# Reading the interface of a DUF721 minibinder

How can a binder cover oily side chains while also satisfying the charges beside them? This site, on a DUF721 domain-containing protein from Acidobacteriota, poses that problem across helices, strands and loops, where valine, methionine and aromatic rings lie among arginines and acidic residues.

Target sequence: MKQSRPVARQPQNALNQYVAALEEVYPAAKGRAHITVRSDNRVMVSVPLPTRVRERMRLFDQMAEVGTKLLLETDQYIILSGQ

Starting binder, a 79-residue minibinder: MSEEIRSTLTSLSIIAGGTLDALEKILLALEELEEEVDKSGEDLEAVKKIIKVGTANADSDYSAINSLKKSVDAVLANN

Folding the sequences together gives this model.
């Protein structure tokens, strides 16, 4: 058993947590997320969005909560986007 | 955190909330417009393009402004 390492600030760990949370609340995203890092270091997670506006807004709200937690814990800024 | 910084963060949260309300109205109006265009059966390709591009832009703005508001609110709640 290898000794554990602090992983709270690793960018890939934050992204993995974000995608896992996304797939939990929106299973249709599974296997469909495309990741883009913008020039301002924002990480854009792009998925096929729900077609209904109110469902899309609810998803944005849920994922903004996840993104805020990860921003404050890891300095990684991750935002949900459409394809 | 100073009173001035707190006041500015509070103003940002309120302004972002108003912006989200406006974007919601735009998105709902675009959804209704799409339904009306579909029911018309007319060949309204320019209108369909505006709906597609406008919805994509408003979705992007909504997602970004919502993230801003959540972050500001979290800072206000923790300080």
């Amino acid at each position: 058993m290898k000794q554990s390492r602090p992983v709270a600030r690793q960018p890939q760990n934050a992204l993995n947590q974000y995608v896992a949370a996304l797939e939990e609340v929106y299973p249709a995203a599974k296997g469909r997320a495309h990741i883009t890092v913008r020039s301002d270091n924002r990480v854009m997670v792009s998925v096929p969005l729900p077609t209904r506006v109110r469902e899309r807004m609810r998803l944005f709200d849920q994922m903004a909560e996840v993104g805020t937690k990860l921003l404050l814990e890891t300095d990684q800024y991750i935002i949900l986007s459409g394809q | 955190m100073s009173e001035e910084i707190r006041s500015t963060l509070t103003s940002l949260s309120i302004i972002a909330g108003g912006t989200l309300d406006a974007l919601e109205k735009i998105l709902l109006a675009l959804e209704e417009l799409e339904e009306e265009v579909d029911k018309s059966g007319e060949d309204l390709e320019a209108v369909k393009k505006i709906i597609k591009v406008g919805t994509a832009n408003a979705d992007s703005d909504y997602s970004a402004i919502n993230s801003l508001k959540k972050s500001v609110d979290a800072v206000l709640a923790n300080n």

Every structure and every effect on binding described here comes from computation, not experiment. Each variant is built on the best design so far, the incumbent, and compared with it. All mutations are in the binder, which meets the target through its first and second helices.

## 1. Position 67

Would Ser67 to Phe hurt how the binder sticks to the target?

No, it is predicted to help. From the second helix, serine touches only the target's Tyr77, whereas phenylalanine also reaches Gly67, Leu71 and Ile79. The ring probably covers a nonpolar patch that serine leaves open. This variant becomes the incumbent.

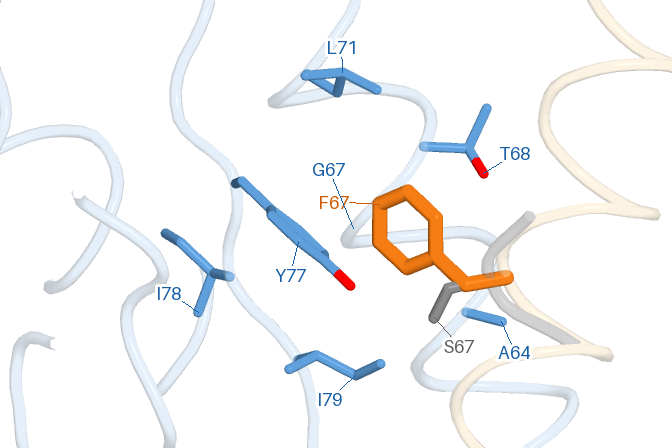
Ser67 to Phe, with the old side chain in gray, the new one in orange and target residues, including Gly67, Leu71, Tyr77 and Ile79, in blue. Each close-up shows one of several predicted models, with close polar atoms joined by dashes; the text counts only contacts that most of the models share.

## 2. Positions 24, 27, 64 and 66

How do Glu24 to Gln, Leu27 to Arg, Ala64 to Phe and Asn66 to Glu rate together?

Very harmful, most likely, and the incumbent stays. In the incumbent, Glu24 forms a salt bridge with the target's Arg54, Leu27 rests against its Val53, Ala64 grazes its Ile79, and Asn66 hydrogen-bonds to its Phe60 backbone. The variant cannot be placed reliably on the target, so its contacts are unknown and no single mutation can be blamed.

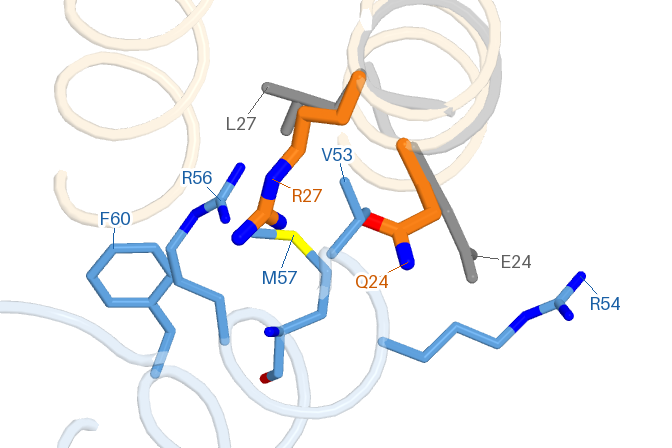
Leu27 to Arg and Glu24 to Gln, laid onto the incumbent's pose beside the target's Val53, Arg54, Arg56 and Met57.

## 3. Position 59

Does Asp59 to Ser strengthen the binder's hold?

No, predicted binding stays roughly where it was. On the second helix, aspartate lies against the target's Arg56 and Phe60 and pairs with the arginine's charge. Serine keeps the Phe60 contact and hydrogen-bonds to Arg56, which suggests that a short polar group is enough here. The incumbent keeps Asp59.

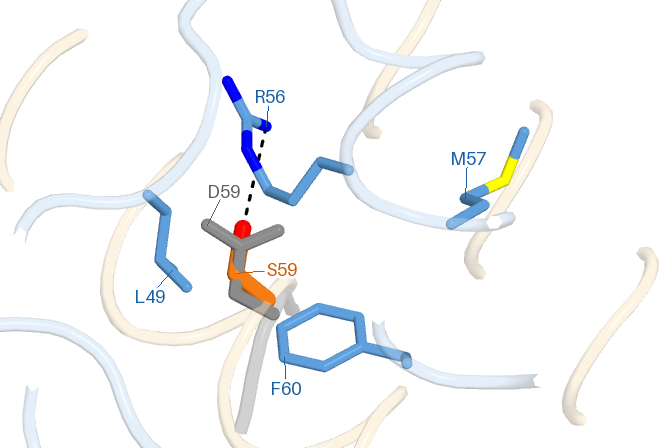
Asp59 to Ser, with the target's Leu49, Arg56, Met57 and Phe60.

## 4. Positions 8, 11, 19 and 64

Would Thr8 to Ile, Ser11 to Asp, Thr19 to Ile and Ala64 to Glu together hurt binding?

No, they should help, by the prediction. Positions 8, 11 and 19, on the first helix, make no lasting contact with the target before or after. On the second helix, Glu64 settles against the target's Ile79, which alanine only brushes, and forms a salt bridge with its Arg42. Meanwhile, the binder's Glu31 and Glu35 lose their bridges to the target's Arg52.

The new charge pair is a plausible explanation, but this variant cannot separate the mutations' effects. All four pass into the new incumbent.

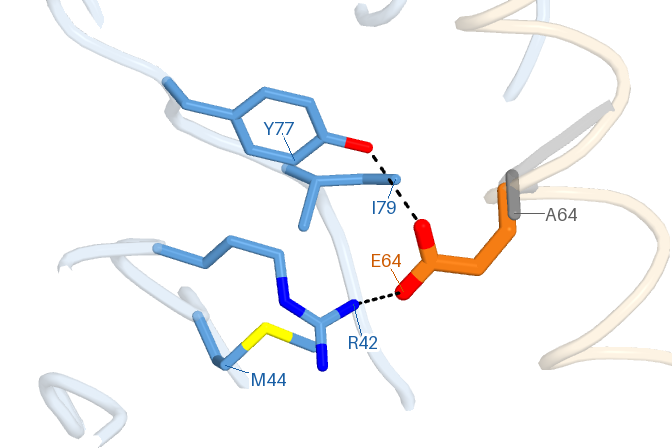
Ala64 to Glu, with the target's Arg42, Met44, Tyr77 and Ile79.

## 5. Position 59

How does Asp59 to Glu rate as a modification?

Very harmful, most likely. Glutamate keeps the contacts with the target's Arg56 and Phe60, including the salt bridge, and adds a hydrogen bond to its Gln83 backbone. The bridges to the target's Arg52 also return. However, the binder's Leu27 leaves the target's Val53, and its Asn66 loses the bond to the Phe60 backbone.

Since serine is tolerated here, the extra length may be the trouble, shifting how the binder sits. The incumbent stays.

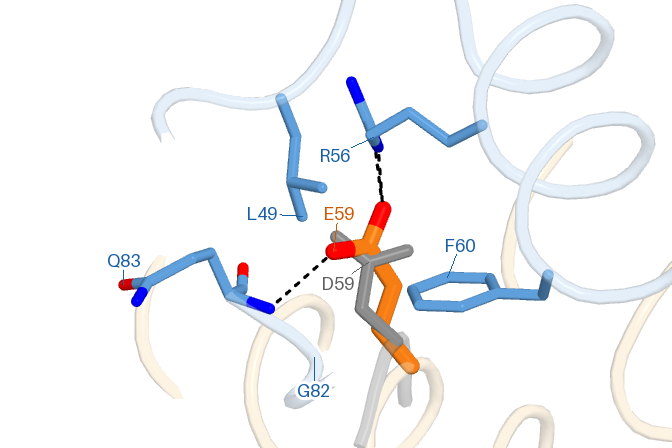
Asp59 to Glu, with the target's Arg56, Phe60, Gly82 and Gln83.

## 6. Position 74

Does Ala74 to Glu tighten the binder's grip?

No, predicted binding gets weaker. Late in the second helix, alanine skims the target's Thr68 and Leu72, while glutamate presses against both. Elsewhere, the binder's Glu31 regains its bridge to the target's Arg52, and its Leu28 loses contact with the target's Arg54. An acid with no charged partner, set against leucine, may cost more than the added contact is worth. Ala74 is retained.

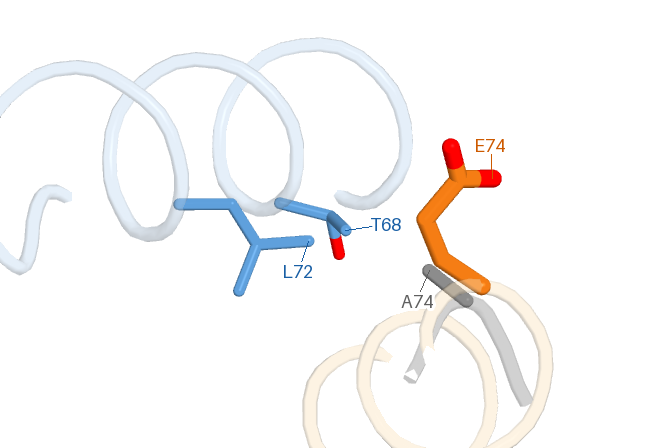
Ala74 to Glu, with the target's Thr68 and Leu72.

## 7. Position 24

Would Glu24 to Asp hurt how the binder sticks?

Yes, it is predicted to hurt badly. Both acids bridge from the first helix to the target's Arg54, but only glutamate also lies against its Met57, a contact that the binder's Leu27 takes up in the variant. The shorter acid may have to pull the helix out of place to reach the arginine, though the contacts alone hardly explain so large a drop. Glu24 stays.

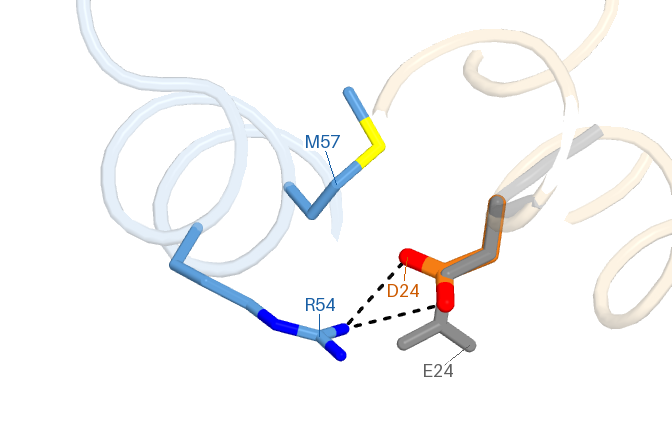
Glu24 to Asp, with the target's Arg54 and Met57.

## 8. Positions 31, 62, 67 and 70

How do Glu31 to Asp, Tyr62 to Phe, Phe67 to Ile and Lys70 to Glu rate as a set?

Strongly detrimental, most likely. Asp31 still touches the target's Val53 but loses glutamate's hydrogen bond to its backbone. Phe62 keeps tyrosine's contacts with the target's Met57 and Phe60. Ile67 holds on to the target's Tyr77 and Ile79 and gains its Ala64, but gives up Gly67, Thr68 and Leu71. Glu70 cannot make lysine's salt bridge to the target's Asp61.

Any of these losses could contribute, and the incumbent is unchanged.

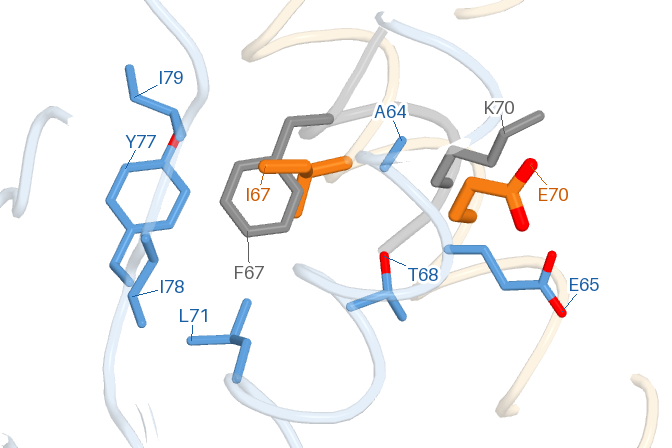
Phe67 to Ile and Lys70 to Glu, with the target's Ala64, Thr68, Leu71, Tyr77 and Ile79.

## 9. Position 66

Does Asn66 to Ser strengthen the binder's hold?

Yes, predicted binding gets stronger. On the second helix, asparagine hydrogen-bonds to the target's Phe60 backbone, while serine bonds to its Asp61. The binder's Tyr62 now also touches and hydrogen-bonds to Asp61, although its Lys70 loses the salt bridge there. The binder's Phe67 trades the target's Thr68 for its Ala64.

The smaller side chain may let both hydroxyls gather around the carboxylate. This variant becomes the incumbent.

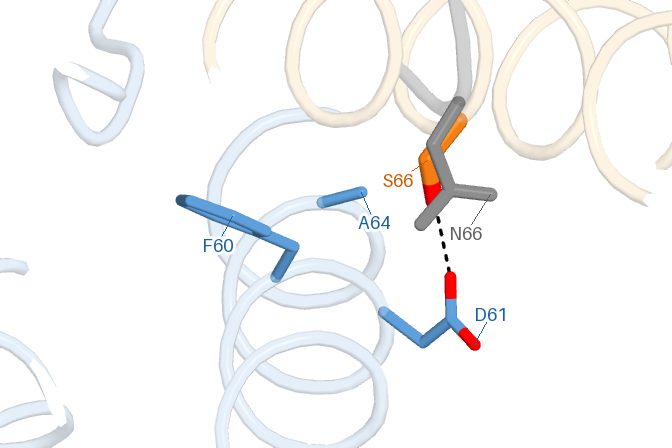
Asn66 to Ser, with the target's Phe60, Asp61 and Ala64.

## 10. Positions 28, 60, 63 and 64

Would Leu28 to Lys, Ser60 to Leu, Ser63 to Phe and Glu64 to Arg together hurt binding?

Yes, a large loss is predicted. Leu28 nestles against the target's Val53 and Arg54, whereas lysine only grazes Val53. Leu60 loses serine's faint contact with the target's Gly82. Phe63 touches more of the target, including Met63 and Ile79, but gives up serine's hydrogen bond to its Leu80 backbone. Arg64 loses the target's Arg42 and Ile79.

Adding positive charge near arginines and bulk near a strand could both be costly, but the effects cannot be separated. The incumbent stays.

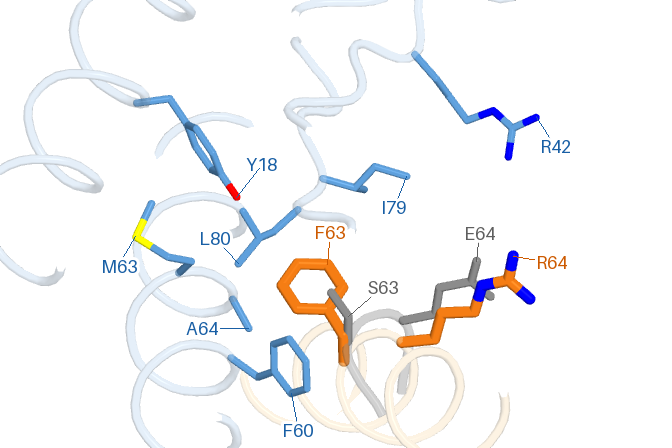
Ser63 to Phe and Glu64 to Arg, with the target's Arg42, Phe60, Met63, Ile79 and Leu80.

## 11. Positions 59, 62, 70 and 74

How do Asp59 to Glu, Tyr62 to Phe, Lys70 to Tyr and Ala74 to Thr rate together?

Very harmful, most likely. Glu59 keeps the bridge to the target's Arg56, but the binder's Leu27 again leaves the target's Val53. Phe62 loses tyrosine's hold on the target's Asp61. Tyr70 adds the target's Glu65 to lysine's contacts, and Thr74 sits more firmly than alanine against its Thr68 and Leu72.

Glu59 alone fares badly in an earlier design, making it a suspect, though the others are not cleared. None is carried forward.

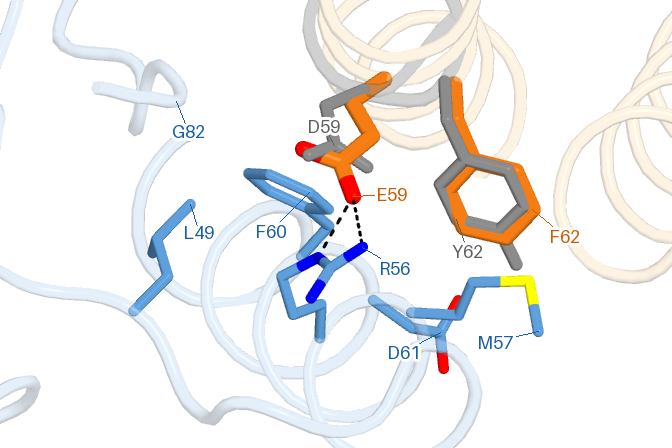
Asp59 to Glu and Tyr62 to Phe, with the target's Arg56, Met57, Phe60 and Asp61.

## 12. Position 62

Does Tyr62 to Ile improve the binder's grip?

No, predicted binding gets much weaker. Isoleucine still meets the target's Met57 and Phe60 but no longer reaches its Asp61. The binder's Ser66 also loses its bond to Asp61, and its Glu31 lets go of the target's Val53. New contacts, including a restored bridge from the binder's Lys70 to Asp61, do not compensate. Hydrophobic bulk alone seems insufficient, and Tyr62 stays.

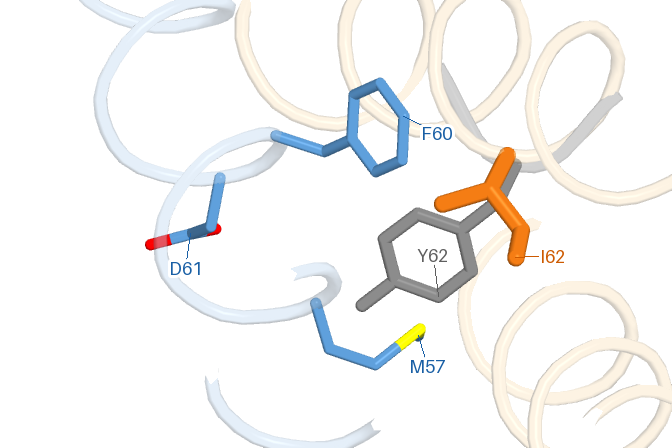
Tyr62 to Ile, with the target's Met57, Phe60 and Asp61.

## 13. Position 67

Would Phe67 to Ser hurt how the binder sticks?

Yes, it is predicted to hurt. Serine keeps only the target's Tyr77, uncovering Ala64, Gly67, Leu71 and Ile79, and the binder's Lys70 slips off the target's Asp61. The ring evidently still matters after the intervening changes, so the incumbent keeps it.

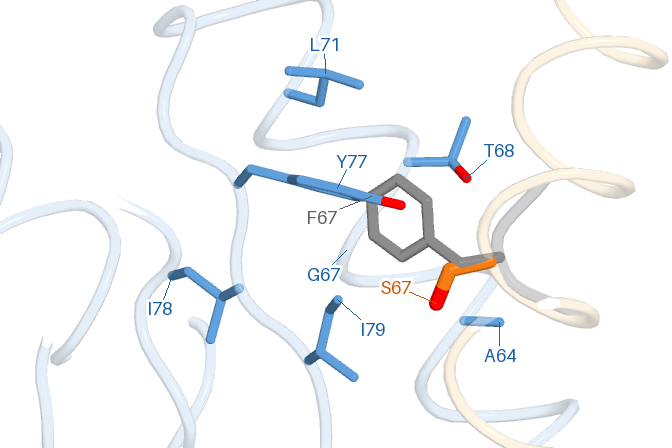
Phe67 to Ser, with the target's Ala64, Gly67, Leu71, Tyr77 and Ile79.

## 14. Position 27

How does Leu27 to Arg rate as a modification?

Very damaging, most likely. From the first helix, leucine lies against the target's Val53 and Met57. Arginine keeps Val53 but loses Met57 and brings its positive charge close to the target's Arg56. The binder's Glu31 also loses its hydrogen bond to the Val53 backbone. Repulsion and poorer nonpolar contact probably combine, and Leu27 stays.

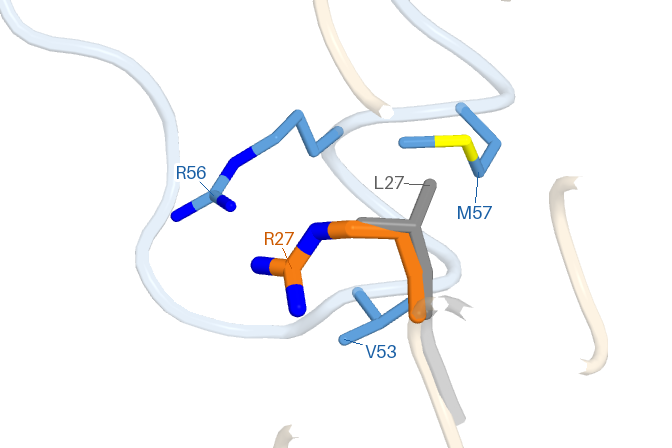
Leu27 to Arg, with the target's Val53, Arg56 and Met57.

## 15. Position 64

Does Glu64 to Phe strengthen the binder's hold?

No, predicted binding gets weaker. The ring keeps contact with the target's Ile79 and adds its Met44, but the salt bridge to its Arg42 disappears. This suggests that the charge pair is worth more here than extra nonpolar contact. The incumbent keeps Glu64.

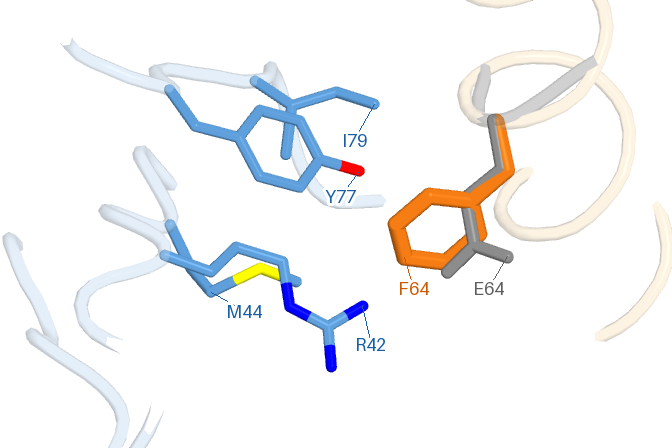
Glu64 to Phe, with the target's Arg42, Met44 and Ile79.

## 16. Position 62

Would Tyr62 to Phe hurt binding?

Yes, it is predicted to hurt, though less than isoleucine does. The ring still meets the target's Met57 and Phe60, but both this residue and the binder's Ser66 lose their hydrogen bonds to the target's Asp61. The binder's Lys70 bridges to Asp61 instead, without making up the difference. Tyrosine's hydroxyl and its ring both appear to contribute, and Tyr62 is retained.

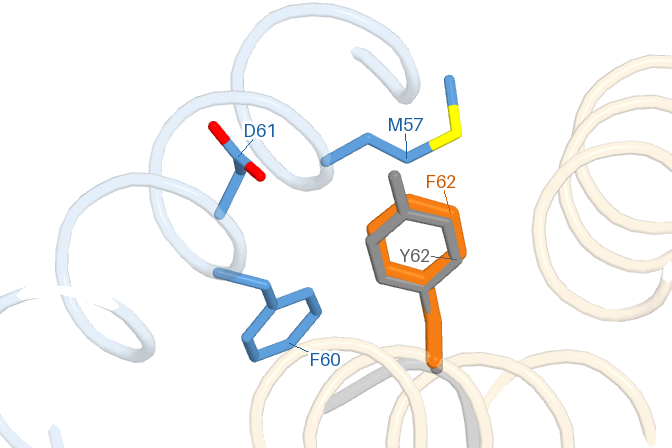
Tyr62 to Phe, with the target's Met57, Phe60 and Asp61.

## 17. Positions 28, 59, 62 and 67

How do Leu28 to Trp, Asp59 to Lys, Tyr62 to Leu and Phe67 to Trp rate as a set?

Very harmful, most likely. No dependable bound arrangement emerges, so the new contacts are unknown. Lys59 replaces the partner of the target's Arg56 with a like charge, and Leu62 has no hydroxyl for its Asp61. The tryptophans may crowd the surfaces around the target's Val53 and Tyr77. These remain guesses, and the incumbent stays.

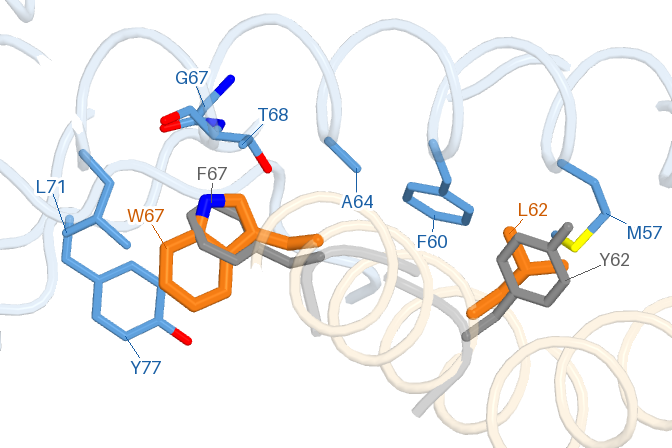
Phe67 to Trp and Tyr62 to Leu, laid onto the incumbent's pose beside the target's Met57, Phe60, Leu71 and Tyr77.

## What this target wants

The best design is variant 9, which carries Thr8 to Ile, Ser11 to Asp, Thr19 to Ile, Ala64 to Glu, Asn66 to Ser and Ser67 to Phe. It is predicted to bind far better than the starting binder, with a confidently modelled interface.

Final sequence: MSEEIRSILTDLSIIAGGILDALEKILLALEELEEEVDKSGEDLEAVKKIIKVGTANADSDYSEISFLKKSVDAVLANN

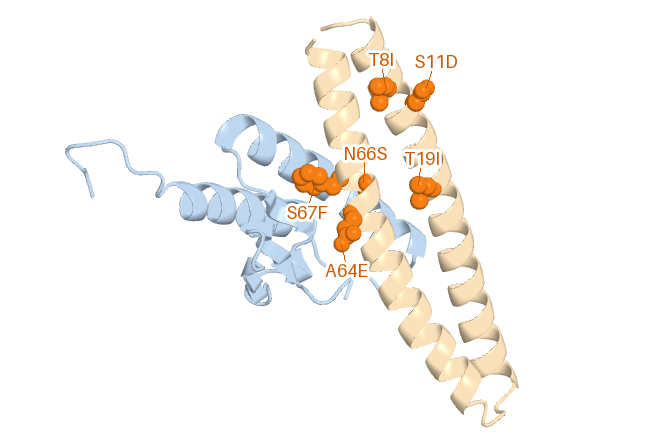
The whole final complex, with the target in pale blue, the binder in pale orange and side chains that differ from the start as orange spheres.

On the binder's second helix, the predictions favor phenylalanine at 67 to cover the target's Leu71, Tyr77 and Ile79, and glutamate at 64 to pair with its Arg42. They favor tyrosine at 62, lying against the target's Met57 and Phe60 and joining serine at 66 in hydrogen-bonding to its Asp61. Position 59 suits a short polar partner for the target's Arg56, either aspartate or serine.

On the first helix, they favor glutamate at 24 for the target's Arg54 and leucine at 27 for its Val53 and Met57. The binder's Leu28, Glu31, Ser63 and Lys70 also contact the target, but change only alongside other mutations, so their individual worth is uncertain.

The predictions argue against arginine at binder position 27, glutamate at 74, a shorter acid at 24 or a longer one at 59, and trading the polar groups at 62 and 64 for purely nonpolar side chains. They favor a side chain whose length and chemistry fit its partner over one that simply touches more of the target.